The starting design was an antibody Fv modelled against a ubiquitin-like domain-containing protein from Rhizophagus, with its heavy chain supplying most of the interface. All structures were computed, and every gain or loss of binding was a prediction that no measurement confirmed.

Target sequence: MANISLNCLIVLVGDFNDVQCNAVHQTITISTGQHVSDLENAIRARLELEDVPLSLYQIHPGSVQENKIDSGDPISKYYKGQPDAEFFHVTVYSH

Starting design: VH: EVQLQESGPSLVKPSQTLSLTCSVTGVAINFAYNNWIRKFPGNKFEYMGYIVHRDITNYNPSLKSRISFTRDTSKNQFYLKLNSVTTEDTATYYCAIGFRLIWGAGTTVTVSS VL: DVVMTQSPVSLPVSLGDQASISCRSSQSLLDKNGDIQLHWFLQKPGQSPKLLIYKASNRASGVPDRFSGSGSGTDFTFKISRVEAEDLGVYFCFQPLHWPYTFGGGTKLEIK

Here is the predicted structure of the unmutated complex.
Amino acid sequence: MANISLNCLIVLVGDFNDVQCNAVHQTITISTGQHVSDLENAIRARLELEDVPLSLYQIHPGSVQENKIDSGDPISKYYKGQPDAEFFHVTVYSH
Amino acid sequence: EVQLQESGPSLVKPSQTLSLTCSVTGVAINFAYNNWIRKFPGNKFEYMGYIVHRDITNYNPSLKSRISFTRDTSKNQFYLKLNSVTTEDTATYYCAIGFRLIWGAGTTVTVSS
Amino acid sequence: DVVMTQSPVSLPVSLGDQASISCRSSQSLLDKNGDIQLHWFLQKPGQSPKLLIYKASNRASGVPDRFSGSGSGTDFTFKISRVEAEDLGVYFCFQPLHWPYTFGGGTKLEIK
């Protein structure tokens, strides 16, 4: 299991209206041995949000579509190692 | 290979609107920062702002609501409009993609009557 | 706005010399992840800027190891161990941490 950094694109719509525009890019360090719910908690902590439901989607360099990430899954299901640090890896929505 | 090319007028009159297009090949713009930067005479760069997924924008406060960004992901292009230009807007304009910046070639715009 | 101050403004060198460029920020560039958000670009005459060093000390892909960066907090240094002719141009530091993002004023590396 390895620590990786995920570049999260915070989609500033809906319940994110009070989040400052410069908070769009949040880099979160997480272990591949942790779960998506741990990533969600880390994102909430970074944004200073409590109990806001989040929906996370995986994206890849050059993709035009995003793929749902399930909160119950381990991080290792979606990321085996450090993805390319030049790009966003996750889109984050409020629900 | 990622490439960006700016296009638009090289000369704009004061009080008019400057419109520029960035055309991108080699990567989709959808989920990356789509950035605009300009370089004034004398090697001074100004980061103008970005547009990202769902057309979320962030503009440098120095541009005082004169600026707007749009994009067309089906054409893999993003756009700059700068209203009410003055001679102080004379600069080389660059588009760039990503948060570490892959820069376009740049286009020089002169604001003069 | 975070002010990025570069020195010197002009740096004349002989080929093979070591070159050293300073960048100072008016606020800390250490982010919440422990990363230093400071990048170095080179703009050669007639070309667009190219990334050389990211996050203060990491060389971008394809950048020779004679280029290096260091520093923390507010004081940063960019070095070329042995200047070559293709290294000539204007070097800029850039911070993408505090909005609005800002550039240094540039350092022109030239042959004396």

Residues were numbered sequentially along each chain, and those not marked heavy or light belong to the target. In CDR-H1, heavy Phe31 lay against Ile59, the Ser63 to Glu66 loop and Thr91. In CDR-H2, heavy His53 touched Leu9 and Val11 and hydrogen-bonded to Tyr93. In CDR-H3, heavy Phe99 sat among Asn7, His25, Glu86, Phe87 and Phe88, while heavy Arg100 formed a salt bridge with Glu86. The light chain reached Asn22, Thr27 and Arg46. Each mutant was made from, and compared with, the best design so far, called the reference.

The heavy Leu101Pro mutant was predicted to bind about as tightly as the reference, and was not kept. Neither side chain made steady contact with the target from this CDR-H3 position, which probably explained the tolerance. Elsewhere, heavy His53 lost touch with Leu9.

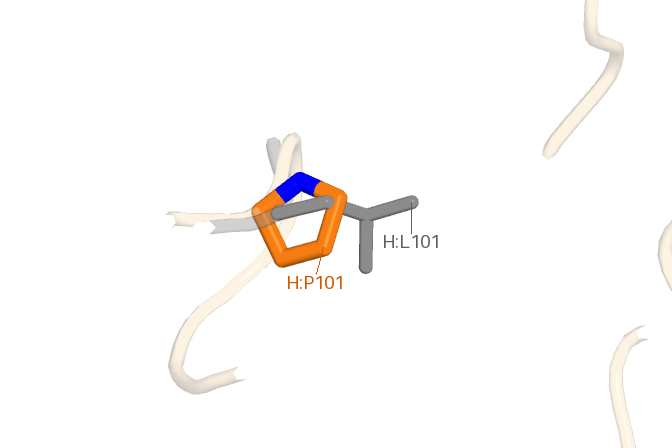
Heavy Leu101Pro, with the old side chain gray and the new one orange; target residues, blue in these close-ups, are too distant to appear. These views use one predicted model apiece and draw its polar contacts as dashes; the text goes by what most predictions agree on, which may be fewer bonds.

Heavy Tyr50Ala/Phe99Tyr was computed to reduce affinity greatly, and gave no reliable pose. Heavy Tyr50 had hydrogen-bonded to the Cys21 backbone and rested on Val24. Alanine could not offer that bond, and tyrosine brought a hydroxyl into the partly aromatic site of heavy Phe99, but the two effects could not be separated.

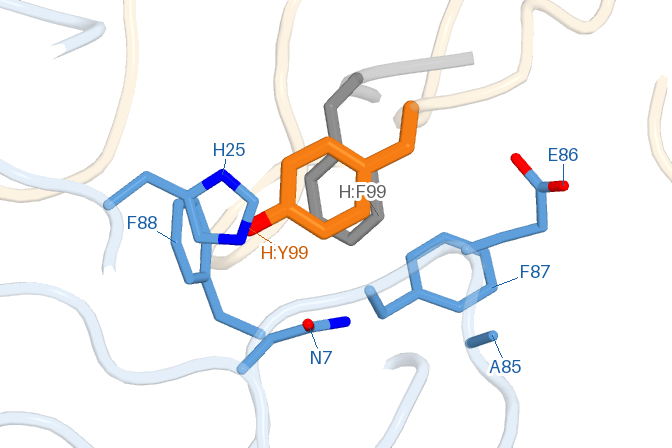
Heavy Phe99Tyr beside Asn7, His25 and Glu86 to Phe88.

With heavy Ala28Ser/Phe99Leu, the predicted hold on the target loosened sharply. Serine added polarity where alanine had touched Gly62, and leucine replaced the CDR-H3 ring with a smaller, branched group. The complex could not be modelled with confidence, so neither change could be singled out.

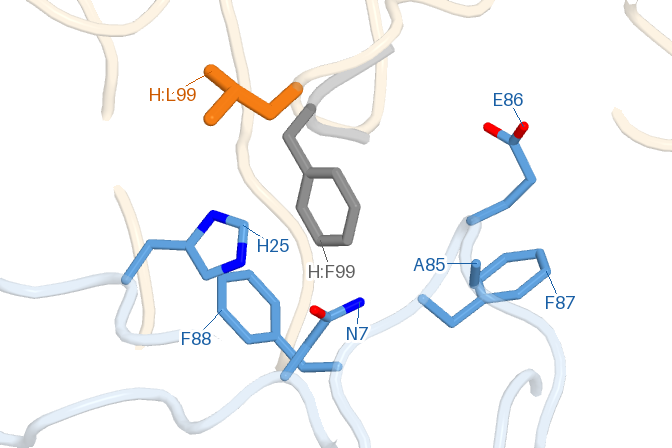
Heavy Phe99Leu with Asn7, His25, Phe87 and Phe88 around it.

The heavy Ala28Pro/His53Ile mutant was classed by prediction as strongly affinity-reducing, and its placement was uncertain. Isoleucine could not reproduce the histidine's hydrogen bond to Tyr93, and proline may have constrained CDR-H1 near Gly62.

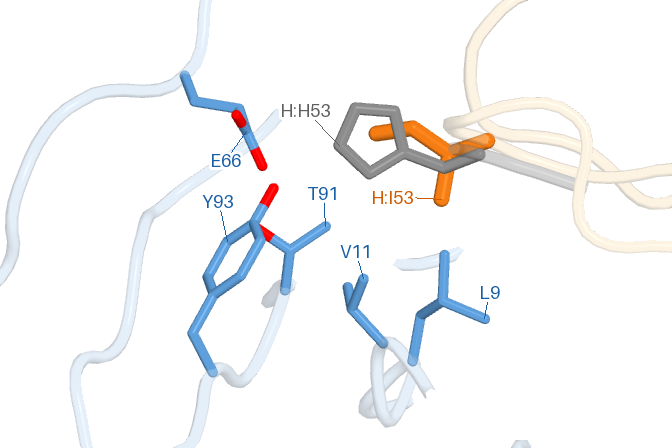
Heavy His53Ile near Leu9, Val11 and Tyr93.

With heavy Arg100Lys, modelled binding deteriorated. Arginine had touched Ala85 and formed a salt bridge with Glu86, whereas lysine merely lay against Glu86. The change conserved the positive charge without conserving its pairing, and an unpaired charge can be costly at an interface.

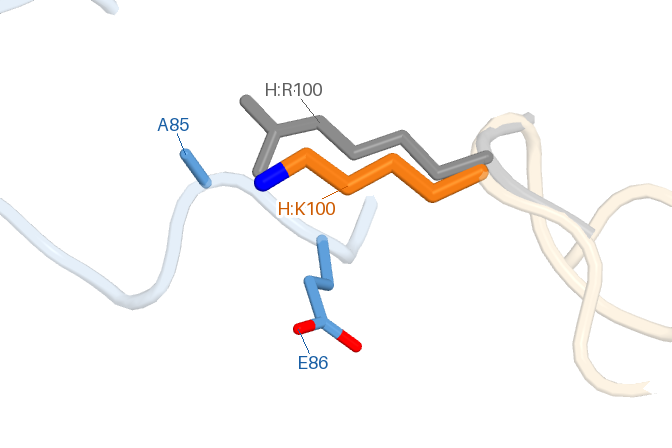
Heavy Arg100Lys next to Ala85 and Glu86.

Under heavy His53Leu/Phe99Pro, the computed hold became far weaker. Heavy Leu53 kept Leu9 and reached Thr91, but lost Val11 and the hydrogen bond to Tyr93. Heavy Pro99 retained only His25 and Glu86, giving up Asn7, Phe87 and Phe88. New contacts from heavy Val27 to Pro61 and Phe87, and from light Asn33 to Arg46, apparently did not compensate.

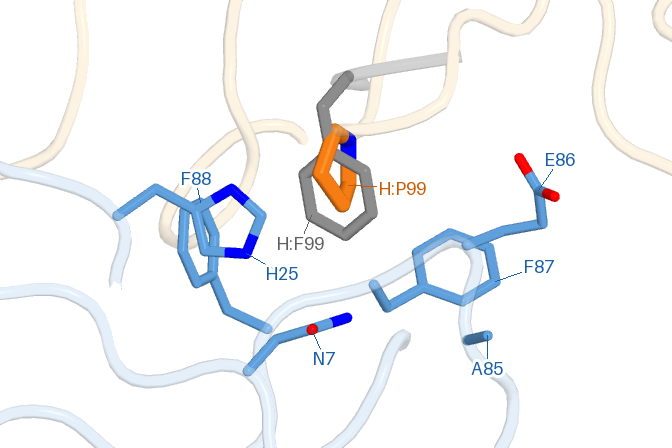
Heavy Phe99Pro amid Asn7, His25 and Glu86 to Phe88.

The heavy Ile56Leu/Phe99Glu mutant was predicted to bind less tightly than the reference. In CDR-H2, leucine preserved the isoleucine's contacts with Val11 and Leu12. Heavy Glu99 hydrogen-bonded to His25 but lost the rest of the phenylalanine's site, and heavy Tyr50 lost its bond to Cys21. The glutamate was the likelier cause, since a carboxylate would be ill suited to aromatic rings and the acidic Glu86.

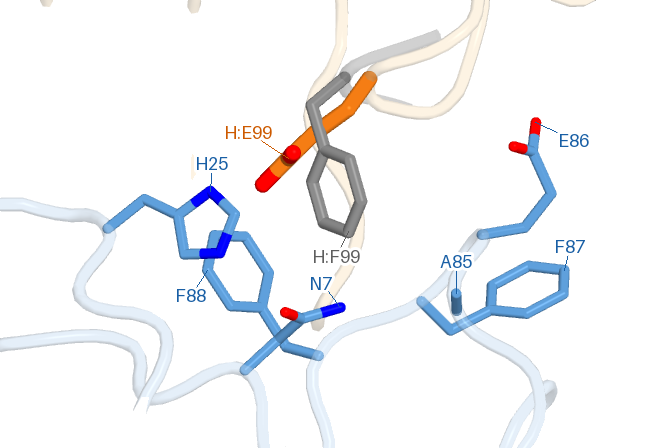
Heavy Phe99Glu facing His25, Glu86, Phe87 and Phe88.

Heavy Phe31Lys/Ile56His was modelled as severely affinity-reducing, with no dependable pose. Both changes put polar groups on nonpolar surfaces: lysine where the ring had met Ile59 and Val64, and histidine where isoleucine had met Val11 and Leu12. Either could have been responsible.

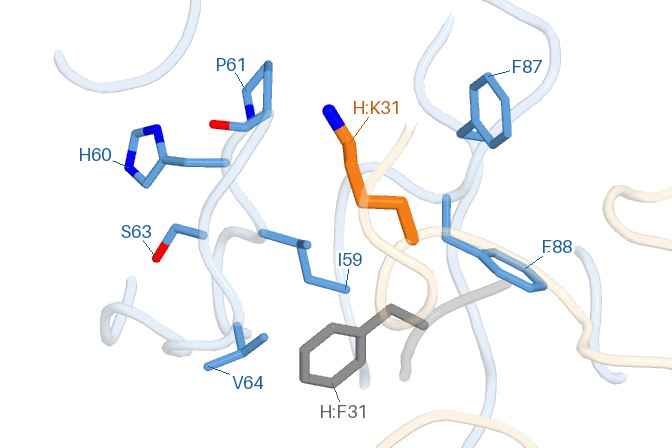
Heavy Phe31Lys near Ile59, Pro61 and Val64.

With heavy Arg100Met in place, the predicted hold tightened, and this mutant became the reference. Methionine lay against Glu86 without the salt bridge or the Ala85 contact. Meanwhile, light Asn33 exchanged its hydrogen bond to Arg46 for bonds to the backbone and side chain of Thr29. The salt bridge was thus dispensable. Methionine may have outdone both basic residues by covering Glu86 without a charge to desolvate, although the light-chain shift could also have contributed.

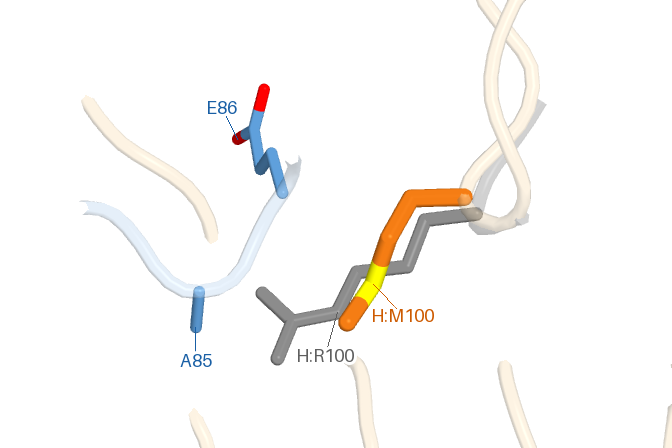
Heavy Arg100Met alongside Ala85 and Glu86.

The combination heavy Phe99Trp/light Asn33Ser was classed as affinity-reducing in the prediction. Tryptophan kept the phenylalanine's partners, and heavy Tyr33 regained contact with His25. In CDR-L1, however, the shorter serine lost the hydrogen bonds to Thr29 and only grazed Thr27 and Arg46. This pointed to the light-chain change, without excluding a cost from the larger ring.

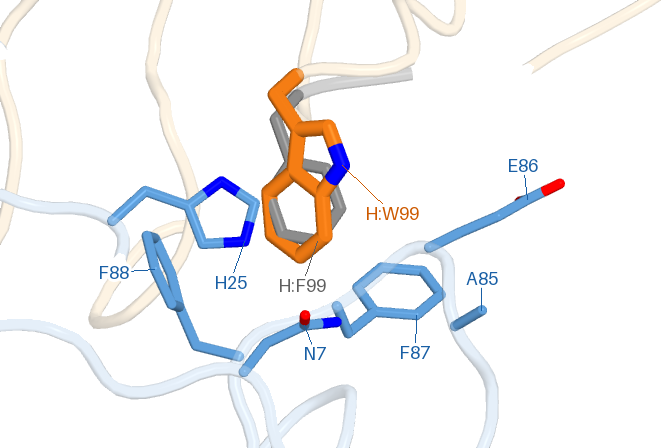
Heavy Phe99Trp among Asn7, His25 and Glu86 to Phe88.

For heavy Asn30Leu/His53Asn, computed binding fell steeply and no trustworthy pose emerged. Heavy Asn30 had touched Val64, and heavy His53 had bonded to Tyr93. Asparagine can form hydrogen bonds but may have lacked the histidine's reach; the leucine's share in the result was unknown.

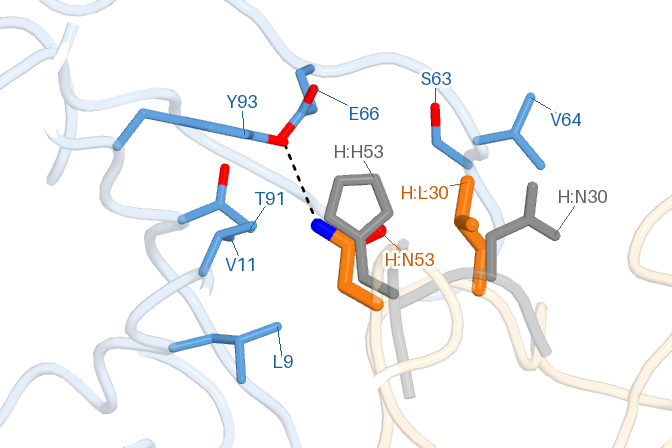
Heavy His53Asn and Asn30Leu with Leu9, Val11, Val64 and Tyr93.

With heavy Phe31Asn/Ile56Leu, the modelled hold slackened greatly, and the binder could not be placed with confidence. Heavy Leu56 had earlier preserved the contacts with Val11 and Leu12, so suspicion fell on the small, polar asparagine, which could hardly cover the surface spanned by heavy Phe31.

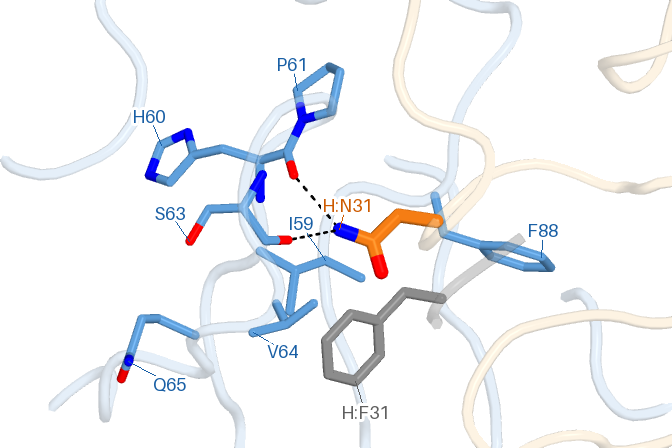
Heavy Phe31Asn beside Ile59, Ser63, Val64 and Gln65.

The heavy Phe31His/light Asn33Leu mutant was expected to bind far less tightly than the reference, and its pose was unresolved. Histidine offered a smaller, more polar ring to Ile59 and Val64, while leucine lacked the amide for bonding to Thr29. Both were plausible liabilities.

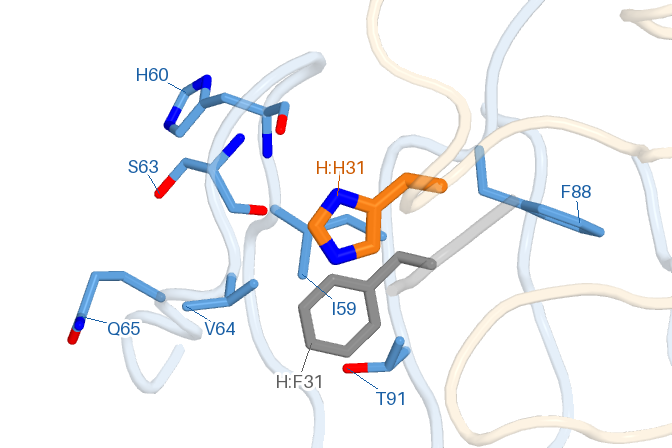
Heavy Phe31His near Ile59, Val64 and Thr91.

Heavy Ala28Tyr/Leu101Pro was predicted to enhance affinity and became the reference. Where alanine had touched only Gly62, tyrosine extended along Gly62, Ser63 and Val64, and its backbone hydrogen-bonded to that of Pro61. Heavy Pro101 only brushed Glu86. Heavy Val27 gained Pro61, heavy Ala32 gained Phe87, and heavy Phe99 formed a backbone hydrogen bond with Glu86, while heavy Phe31 relinquished Ser63 and Gln65 and heavy Ile56 left Val11. Because the proline alone had been neutral in the starting design, the tyrosine's wider coverage probably drove the gain, though the two may have cooperated.

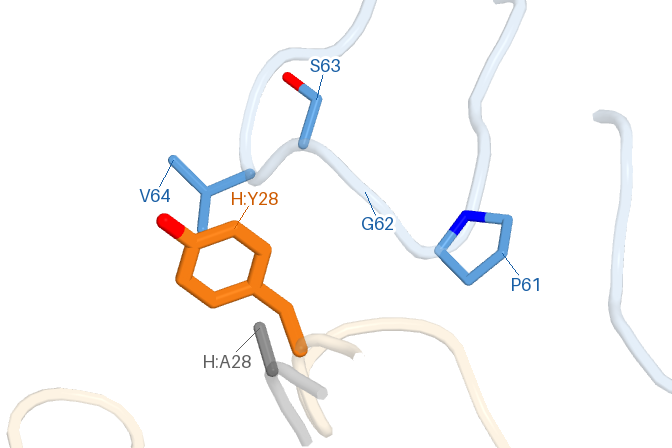
Heavy Ala28Tyr along the Pro61 to Val64 loop.

Once heavy Phe31Pro/Asn58Leu was introduced, the predicted hold loosened drastically, leaving no credible pose. Proline could not span Ile59, Val64, Glu66 and Thr91 as the phenyl ring had, and may have distorted CDR-H1. The effect of replacing heavy Asn58, which had touched Cys21, was not isolated.

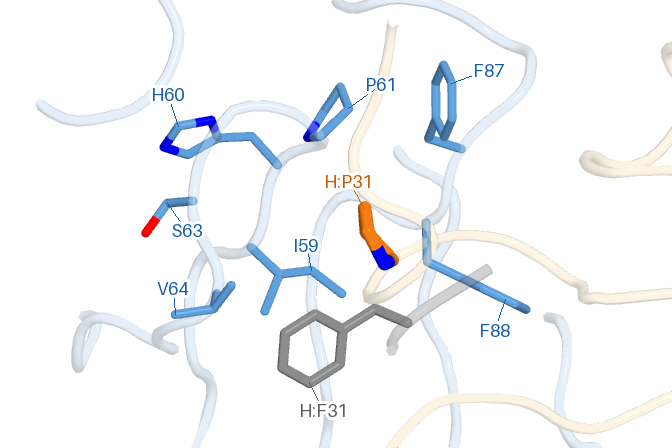
Heavy Phe31Pro with Ile59, Pro61 and Val64 nearby.

The heavy Tyr50Leu/Phe99Leu mutant was classed as affinity-enhancing by the prediction, and was carried forward as the reference. Heavy Leu50 gave up the hydrogen bond to Cys21 and made no steady target contact. Heavy Leu99 kept all the phenylalanine's partners, including the backbone bonds to Glu86. New contacts joined heavy Val27 to Phe87, heavy Val52 to Leu9 and light Asn33 to Ile28, suggesting that the smaller side chains let the binder settle differently. Neither change could take the credit alone. Heavy Phe99Leu had fared badly alongside heavy Ala28Ser, so its effect may have depended on the surrounding sequence.

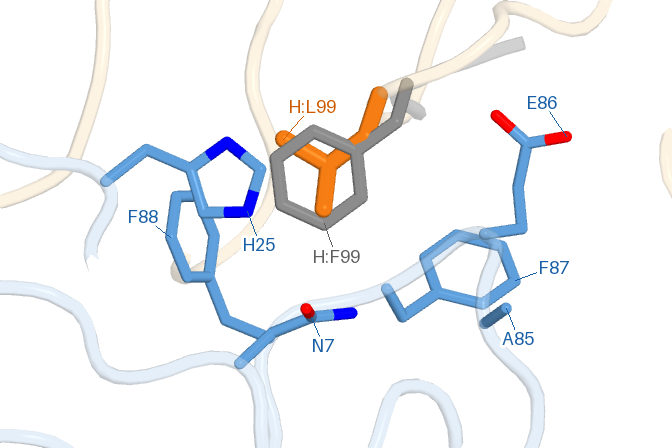
Heavy Phe99Leu between Asn7, His25 and the Glu86 to Phe88 loop.

With heavy Phe31Leu/Pro101Arg, computed binding deteriorated severely, and the pose was again uncertain. Leucine remained hydrophobic but lacked the broad, flat face that had met Ile59, Val64, Glu66 and Thr91. Arginine also removed the proline's backbone constraint and added a charge near Glu86, so the cause remained ambiguous.

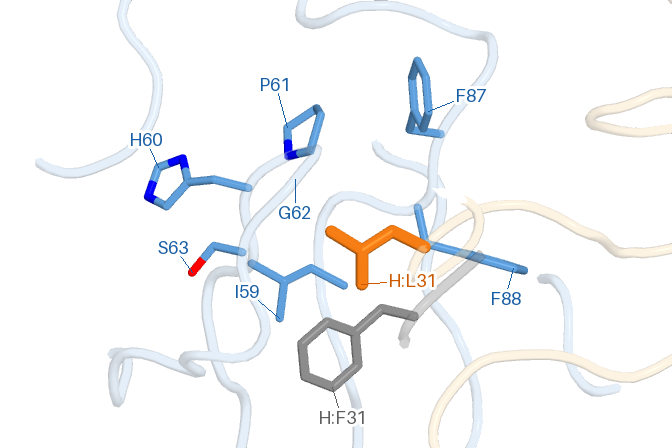
Heavy Phe31Leu close to Ile59, Pro61, Phe87 and Phe88.

The best design carried heavy Ala28Tyr/Tyr50Leu/Phe99Leu/Arg100Met/Leu101Pro. It was predicted to bind far better than the starting design, with a confidently modelled interface.

Final design: VH: EVQLQESGPSLVKPSQTLSLTCSVTGVYINFAYNNWIRKFPGNKFEYMGLIVHRDITNYNPSLKSRISFTRDTSKNQFYLKLNSVTTEDTATYYCAIGLMPIWGAGTTVTVSS VL: DVVMTQSPVSLPVSLGDQASISCRSSQSLLDKNGDIQLHWFLQKPGQSPKLLIYKASNRASGVPDRFSGSGSGTDFTFKISRVEAEDLGVYFCFQPLHWPYTFGGGTKLEIK

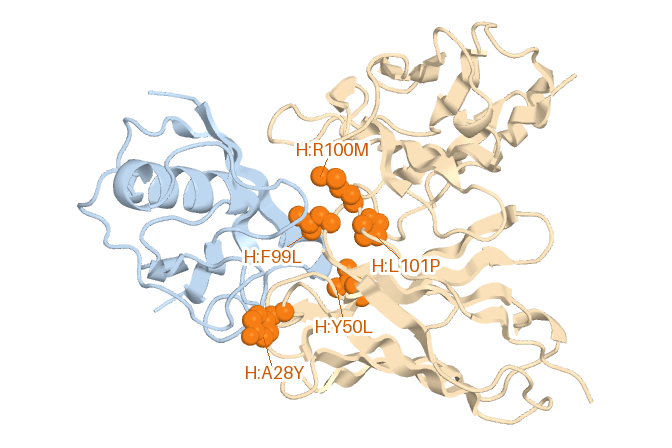
The whole final complex, with the target pale blue, the binder pale orange and the side chains that differ from the start as orange spheres.

For this target, the predictions favored aromatic coverage of the Ile59 to Glu66 region, with tyrosine at heavy 28 and phenylalanine at heavy 31. They also favored histidine at heavy 53, bonded to Tyr93, and asparagine at light 33, bonded to Thr29. Every mutant that replaced heavy Phe31, heavy His53 or light Asn33 was predicted to bind worse, although each carried a second change.

In CDR-H3, the predictions favored a hydrophobic residue at heavy 99, either phenylalanine or, in the later background, leucine, to fill the site lined by Asn7, His25, Phe87 and Phe88 while the backbone bonded to Glu86. Glutamate, proline, tyrosine and tryptophan appeared there only in less favored pairs. At heavy 100, neutral methionine was preferred to arginine, and lysine was best avoided. Proline was tolerated at heavy 101, and the bond from heavy 50 to Cys21 could be given up. Overall, the models favored close nonpolar packing and a few well-placed hydrogen bonds over added charge.